The target was an HTH cro/C1-type domain-containing protein from Legionellales: MEKVNLTKQFAYRLRDAMIAAGHNSQRSPSGVCIHKLAEMTGYSLQICRKYLRGEVIPDPVKLIEIASKLNVSPGWLLFGETHNDPGTSKEHITISKSLLHHIFTKAACLYNRELVEDDVSDFLMDLINDISLINATEEQSKKIIDLAISSVSHFRHSQRT

The starting design was a 63-residue minibinder: MSIIEEFKKRIEEFLKKIEDADEKSQKYVAKKLGKYFLKYGNFSEEEYSELKEYLKVFEEKLQ

Modelled complex:
């Protein structure tokens, strides 16, 4: 594996972790606020920008500090593997209670079918995770939720064949 | 309207609903919605193959 790919993959995961921690920015090209990264770590804007561009990987002490502030494991941040394999759930999801309530309210139409309930749970977990990662207003997020659930329901129950 | 056309219409209708979100969020959601429909929907093998190719081309356009 080339060193450049590792630093770019780290940058992608760092951005994803910042979004999951609620540090998204509608004005930033990267989708995250570089100043919030600098503020939480005490590092310069210059070095934070290099991390987010995939130009350098922090040393282990800085990596642990960044991971701690973002509530993710350092191993995941650096390597991207779910070392939280089946049977562990160390990953954290940040989502407002209002959006979570909205998802559960709308999801009722997906149940009470002849379908496997694990599919519905998998879909809802995917949706919750993705809603927590997007940089959208609460109103936009509710529109995303409504469309995703109604469309999945529609395509699951369409009579064709 | 075919199920293929309904799929594409719902993707485009959604992009219109979030047109004022930032570019990264628009791309992220557009990519994920199609995958939700395809993964959790009920499609024939032919429909699945056609929609999978549509999403591949669609994602390349978002670059």
């Amino acid at each position: 594996m080339e060193k450049v790919n590792l630093t770019k993959q780290f940058a992608y995961r760092l951005r994803d972790a910042m979004i999951a921690a609620g540090h998204n920015s509608q004005r930033s090209p990267s989708g995250v606020c570089i100043h919030k990264l600098a503020e939480m770590t005490g590092y310069s804007l210059q070095i934070c920008r290099k991390y987010l561009r995939g130009e350098v990987i922090p040393d282990p002490v800085k990596l642990i500090e960044i991971a701690s502030k973002l509530n993710v494991s350092p191993g995941w941040l650096l390597f991207g593997e779910t070392h939280n394999d089946p049977g562990t759930s160390k990953e954290h999801i940040t989502i407002s209670k209002s959006l979570l309530h909205h998802i559960f309210t709308k999801a009722a139409c997906l149940y009470n079918r002849e379908l496997v309930e694990d599919d519905v749970s998998d879909f809802l977990m995917d949706l919750i995770n993705d809603i927590s990662l997007i940089n959208a207003t609460e109103e936009q997020s509710k529109k995303i939720i409504d469309l995703a659930i109604s469309s999945v329901s529609h395509f699951r129950h369409s009579q064709r064949t | 309207m075919s199920i293929i056309e309904e799929f594409k219409k719902r993707i485009e209708e959604f992009l219109k609903k979030i047109e004022d979100a930032d570019e990264k969020s628009q791309k992220y959601v557009a990519k994920k919605l199609g995958k939700y429909f395809l993964k959790y929907g009920n499609f024939s093998e032919e429909e699945y193959s056609e929609l999978k190719e549509y999403l591949k081309v669609f994602e390349e356009k978002l670059q």

The site was a largely helical surface of the target. The binder's first helix lay against target residues Ile144 to Phe155, while its second also reached Phe123, Asp126 and Asp130. Binding was never measured; all structures and outcomes were computed predictions.

## Variant 1: p.Lys17Tyr

The edit p.Lys17Tyr was predicted to be neutral for binding. In the binder's first helix, lysine had only grazed target Lys143, whereas tyrosine rested against both Lys143 and Leu147. The added contact brought no clear gain, and the starting design remained the current lead.

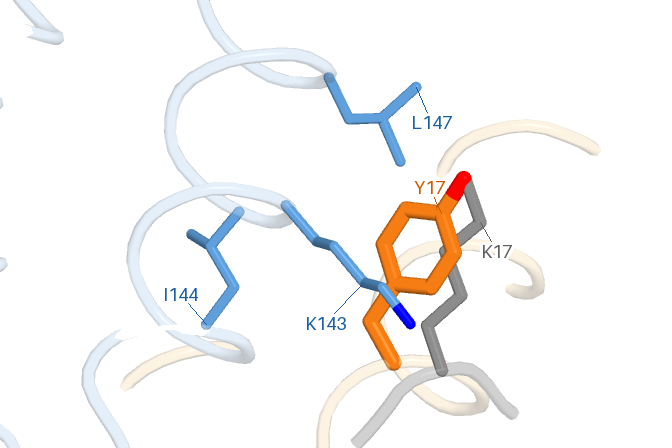
The p.Lys17Tyr edit beside target Lys143, Ile144 and Leu147, with the old side chain gray, the new one orange and target residues blue. In every panel, a dashed line is a polar contact in that particular model; the description keeps to bonds found in a majority of the models.

## Variant 2: p.Lys17Tyr and p.Ala21Lys

Applied together, p.Lys17Tyr and p.Ala21Lys were predicted to benefit binding, and both were carried forward. Binder Tyr17 now lay against target Lys143, Ile144 and Leu147, its backbone hydrogen-bonded to Gln140. In the adjoining binder loop, Ala21 had scarcely reached target Gln140, but the longer lysine hydrogen-bonded to the backbone of target Asn135. Tyrosine alone had been neutral, so the gain came from the lysine or the combination.

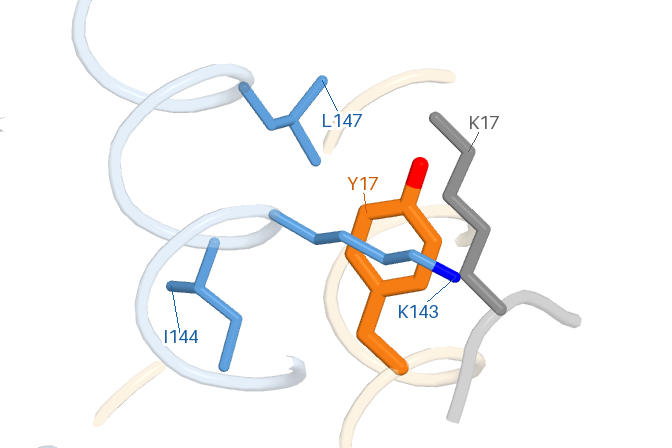
The p.Lys17Tyr edit with target Lys143, Ile144 and Leu147.

## Variant 3: p.Glu47Asp

The predicted effect of p.Glu47Asp on binding was detrimental. Glu47, in the binder's third helix, had formed a salt bridge with target Arg160. Aspartate kept the charge but made no lasting contact, probably because it was one methylene too short.

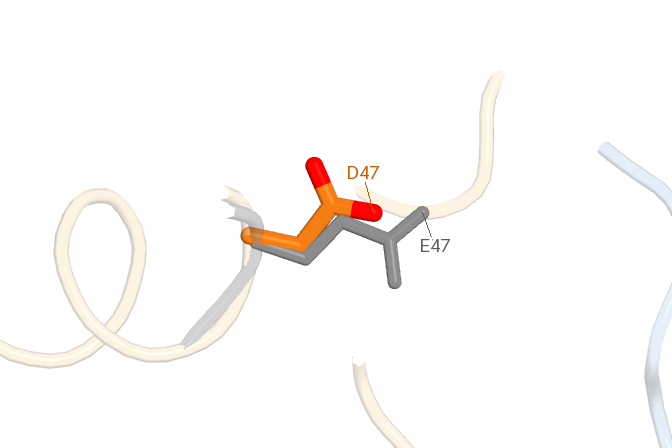
The p.Glu47Asp edit, with no target residue near enough to draw.

## Variant 4: p.Lys21Leu

According to the prediction, the p.Lys21Leu variant bound about as well as the current lead, which was retained. Leucine traded the hydrogen bond to target Asn135 for contact with Ala136 and Gln140. Binder Asp22 and Ser25 gained hydrogen bonds to target Asn135, perhaps compensating.

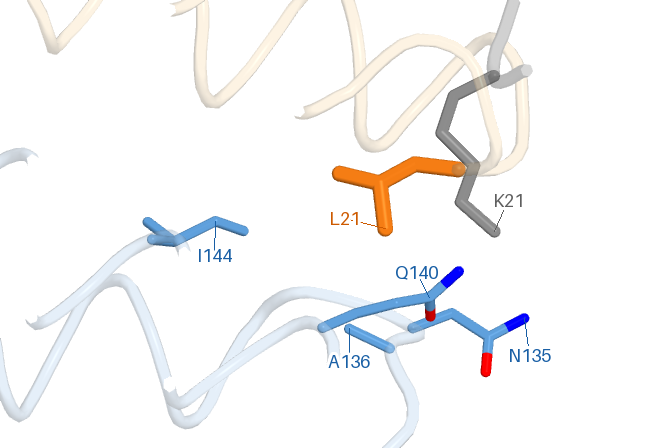
The p.Lys21Leu edit near target Asn135, Ala136, Gln140 and Ile144.

## Variant 5: p.Phe37Ile

The edit p.Phe37Ile came out a loser for predicted binding. Phe37, in the binder's second helix, had covered target Ser151, Val152 and Phe155, and isoleucine no longer touched Val152. Its beta-branched shape may have fitted this helical position poorly.

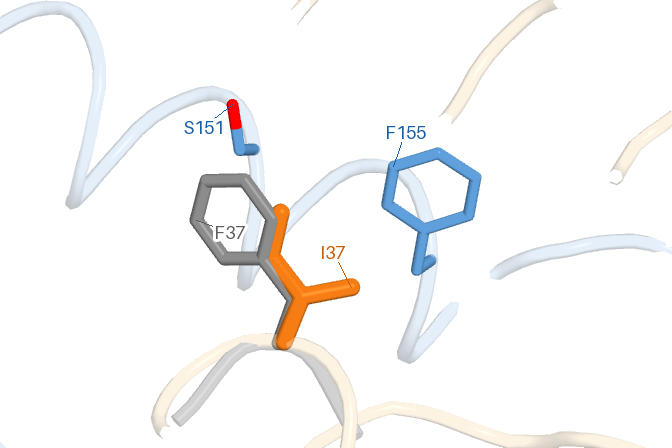
The p.Phe37Ile edit with target Ser151 and Phe155.

## Variant 6: p.Arg10Leu

Applied to this binder, p.Arg10Leu was predicted to be severely detrimental. Arg10, in the binder's first helix, had hydrogen-bonded to target Ser151 and lain against His154 and Phe155. Leucine could not supply that bond, and the model found no reliable placement for the binder.

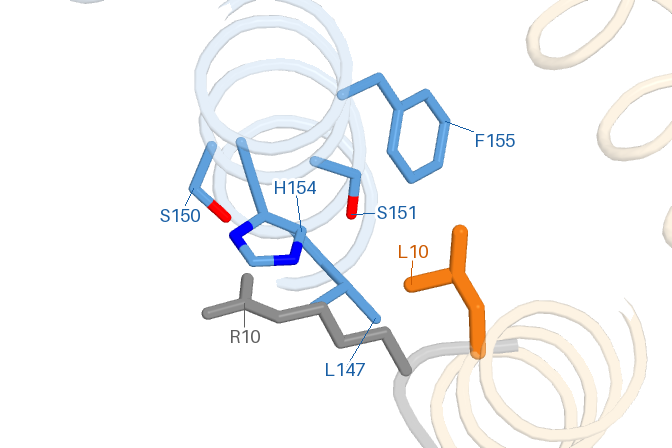
The p.Arg10Leu edit amid target Leu147, Ser150, Ser151, His154 and Phe155.

## Variant 7: p.Phe7Ile

The computed effect of p.Phe7Ile on binding was strongly unfavorable. Both side chains touched target Phe155 from the binder's first helix. The salt bridge from binder Glu47 to target Arg160 disappeared, but the contacts did not explain so large a decline. The aromatic ring may have supported the binder's own fold.

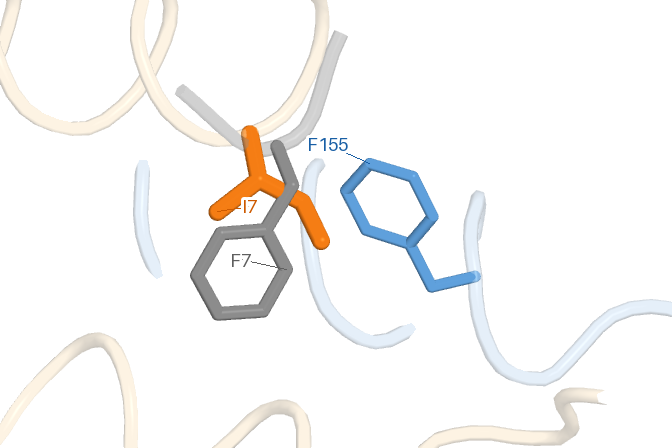
The p.Phe7Ile edit beside target Phe155.

## Variant 8: p.Arg10Lys

The p.Arg10Lys variant was predicted to bind far worse than the current lead. Its docking was too uncertain to assign contacts. Positive charge was evidently insufficient, suggesting that arginine's flat, hydrogen-bonding guanidinium group mattered against target Ser151, His154 and Phe155.

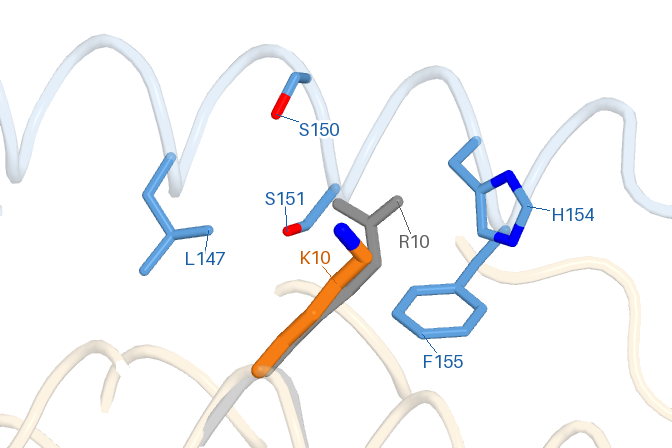
The p.Arg10Lys edit, overlaid on the earlier complex, with target Leu147, Ser150, Ser151, His154 and Phe155.

## Variant 9: p.Glu13Gln and p.Lys21Glu

The pairing of p.Glu13Gln and p.Lys21Glu was a predicted loser. In the binder's first helix, position 13 lost its faint contact with target Leu147. Binder Glu21 touched target Ala136 instead of bonding to Asn135, and binder Asp20 lost its hydrogen bond to target Gln140. Neither edit could be blamed individually.

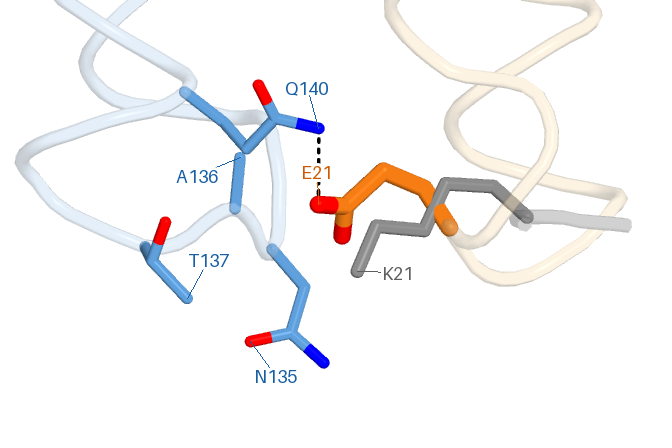
The p.Lys21Glu edit near target Asn135, Ala136, Thr137 and Gln140.

## Variant 10: p.Asp20Thr

In this binder, p.Asp20Thr was predicted to harm binding. Asp20, in the binder loop, had hydrogen-bonded to target Gln140, whereas threonine made no stable contact. Binder Lys21 also lost its bond to target Asn135, suggesting that aspartate helped position the loop.

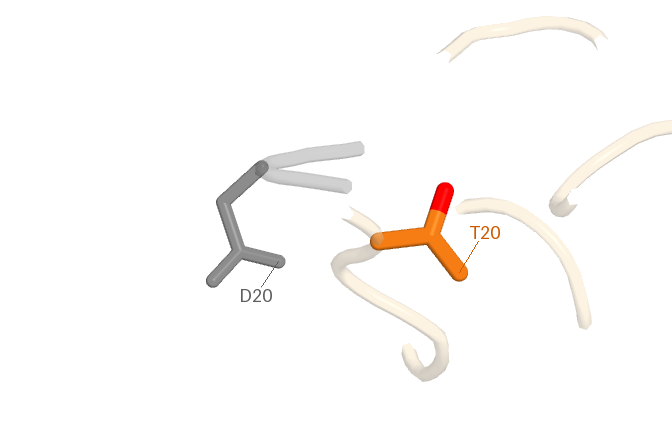
The p.Asp20Thr edit, with no target residue within drawing range.

## Variant 11: p.Arg10Asn

The modelled effect of p.Arg10Asn on binding was detrimental. Asparagine preserved the hydrogen bond to target Ser151 and contact with Phe155, but lost His154. That partial mimicry of arginine may explain why it fared less badly than leucine or lysine.

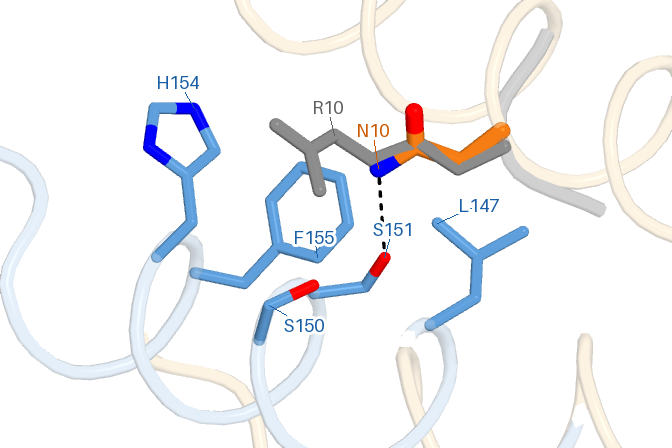
The p.Arg10Asn edit with target Leu147, Ser150, Ser151, His154 and Phe155.

## Variant 12: p.Glu13Asp and p.Phe37Leu

According to the prediction, the variant carrying p.Glu13Asp and p.Phe37Leu bound worse than the current lead. Binder Asp13 fell short of target Leu147, while binder Leu37 kept the ring's contacts with target Ser151, Val152 and Phe155. Binder Tyr17 lost its backbone bond to target Gln140. The edits' separate contributions were unresolved.

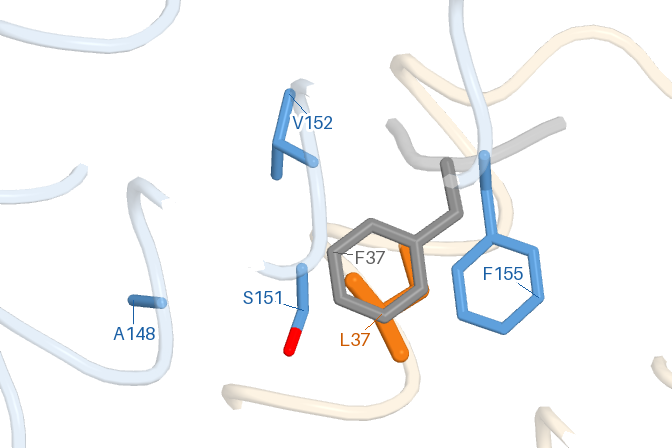
The p.Phe37Leu edit beside target Ala148, Ser151, Val152 and Phe155.

## Variant 13: p.Asp20Glu

The edit p.Asp20Glu ranked as a loser for predicted binding. Glutamate merely brushed target Gln140, where aspartate had hydrogen-bonded, and binder Lys21 again lost its bond to target Asn135. Taken with the threonine result, this suggested that the loop needed a carboxylate of just the right reach.

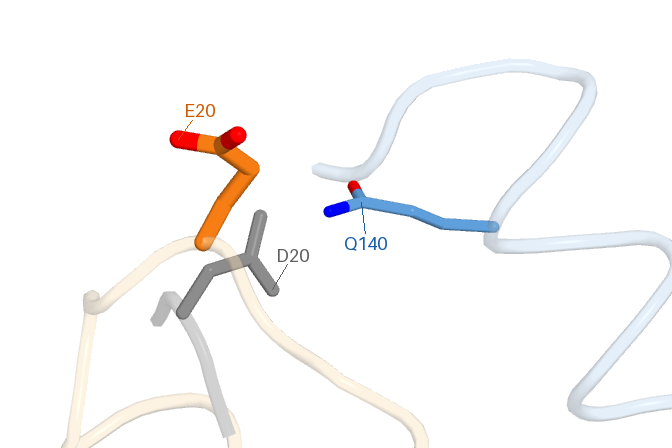
The p.Asp20Glu edit next to target Gln140.

## Variant 14: p.Tyr28Phe

Applied to the current lead, p.Tyr28Phe was predicted to be neutral and was not kept. Without its hydroxyl, this ring in the binder's second helix exchanged contact with target Asp130 for Leu133. The hydroxyl appeared dispensable.

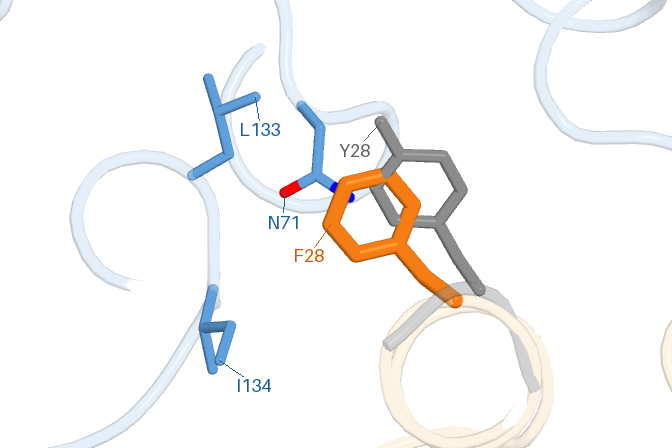
The p.Tyr28Phe edit with target Asn71, Leu133 and Ile134.

## Variant 15: p.Leu33Phe

The predicted effect of p.Leu33Phe on binding was favorable, and this variant became the current lead. From the binder's second helix, leucine had touched only target Ala148, while phenylalanine also reached Leu127, Ile131 and Ile144. The larger ring probably filled a hydrophobic hollow between the target's helices.

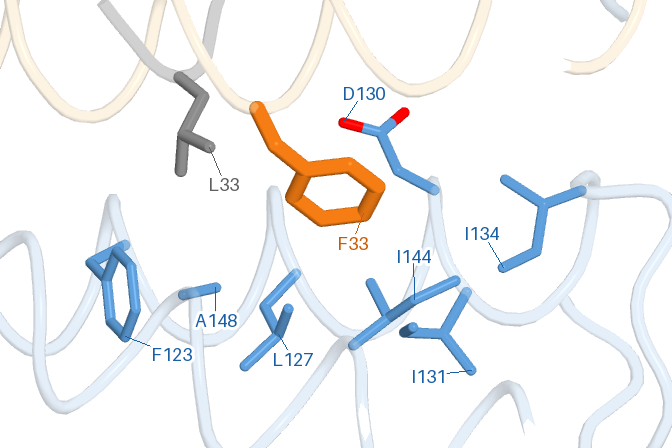
The p.Leu33Phe edit among target Phe123, Leu127, Asp130, Ile131, Ile134, Ile144 and Ala148.

## Variant 16: p.Lys32Arg

The p.Lys32Arg variant was predicted to bind much like the current lead and was set aside. In the binder's second helix, lysine had rested against target Asp130, and arginine added a salt bridge to it. Competition from water may have limited that bridge's value.

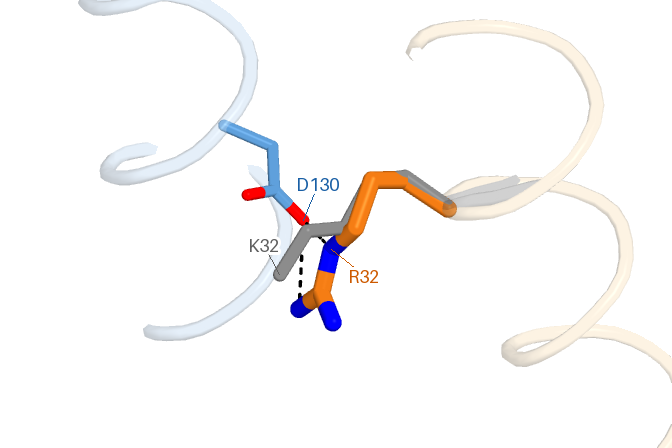
The p.Lys32Arg edit beside target Asp130.

## Variant 17: p.Phe37Leu

On its own, p.Phe37Leu was a predicted winner and was carried forward. Leucine kept contact with target Ser151 but gave up Val152 and Phe155. Binder Tyr36 gained contact with target Ala148 and moved its hydrogen bond from the backbone of target Asp126 to that of Phe123. A smaller side chain without isoleucine's beta branch may have let the helix settle around the binder's new Phe33. Variant 12 had lacked Phe33 and carried p.Glu13Asp, so either difference could explain its opposite outcome.

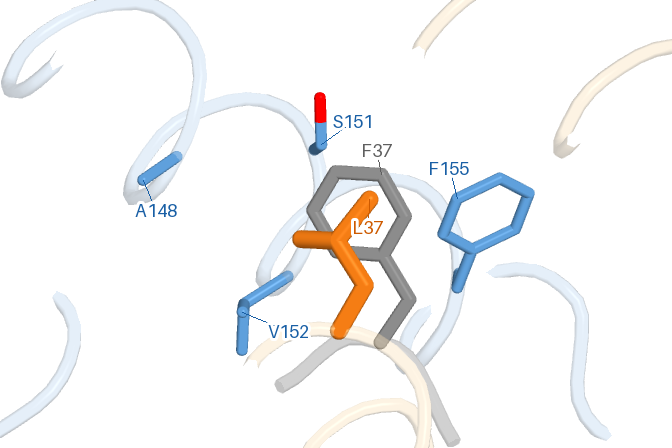
The p.Phe37Leu edit with target Ala148, Ser151, Val152 and Phe155.

## The resulting design

Variant 17 was the best overall, combining p.Lys17Tyr, p.Ala21Lys, p.Leu33Phe and p.Phe37Leu. It was predicted to bind far better than the starting design, with a confidently modelled interface.

Its sequence was: MSIIEEFKKRIEEFLKYIEDKDEKSQKYVAKKFGKYLLKYGNFSEEEYSELKEYLKVFEEKLQ

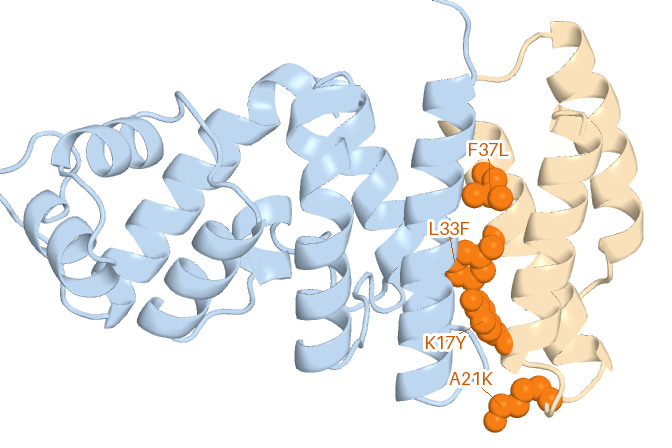
The final complex, with the target pale blue, the binder pale orange and side chains differing from the start as orange spheres.

## What the target wanted

Around target Ser151, His154 and Phe155, the predictions favored arginine at binder position 10 and phenylalanine at 7. Between the target's helices, near Ile131 and Ile144, they favored a large hydrophobic ring at binder position 33, accompanied by leucine at 37. Binder Phe14 and Tyr17 covered target Ile144 and Leu147, although Tyr17 showed a benefit only together with Lys21. Binder Tyr36, Lys39 and Tyr40 engaged the region around target Phe123 and Asp126 but were never varied.

At the edges, the predictions favored aspartate at binder position 20, facing target Gln140, and glutamate over aspartate at 47, although the latter's salt bridge was absent from the final model. The binder tolerated lysine or leucine at 21, tyrosine or phenylalanine at 28, and lysine or arginine at 32. The edits to avoid were replacements of binder Arg10 or Asp20, even those that conserved charge, and isoleucine at 7 or 37.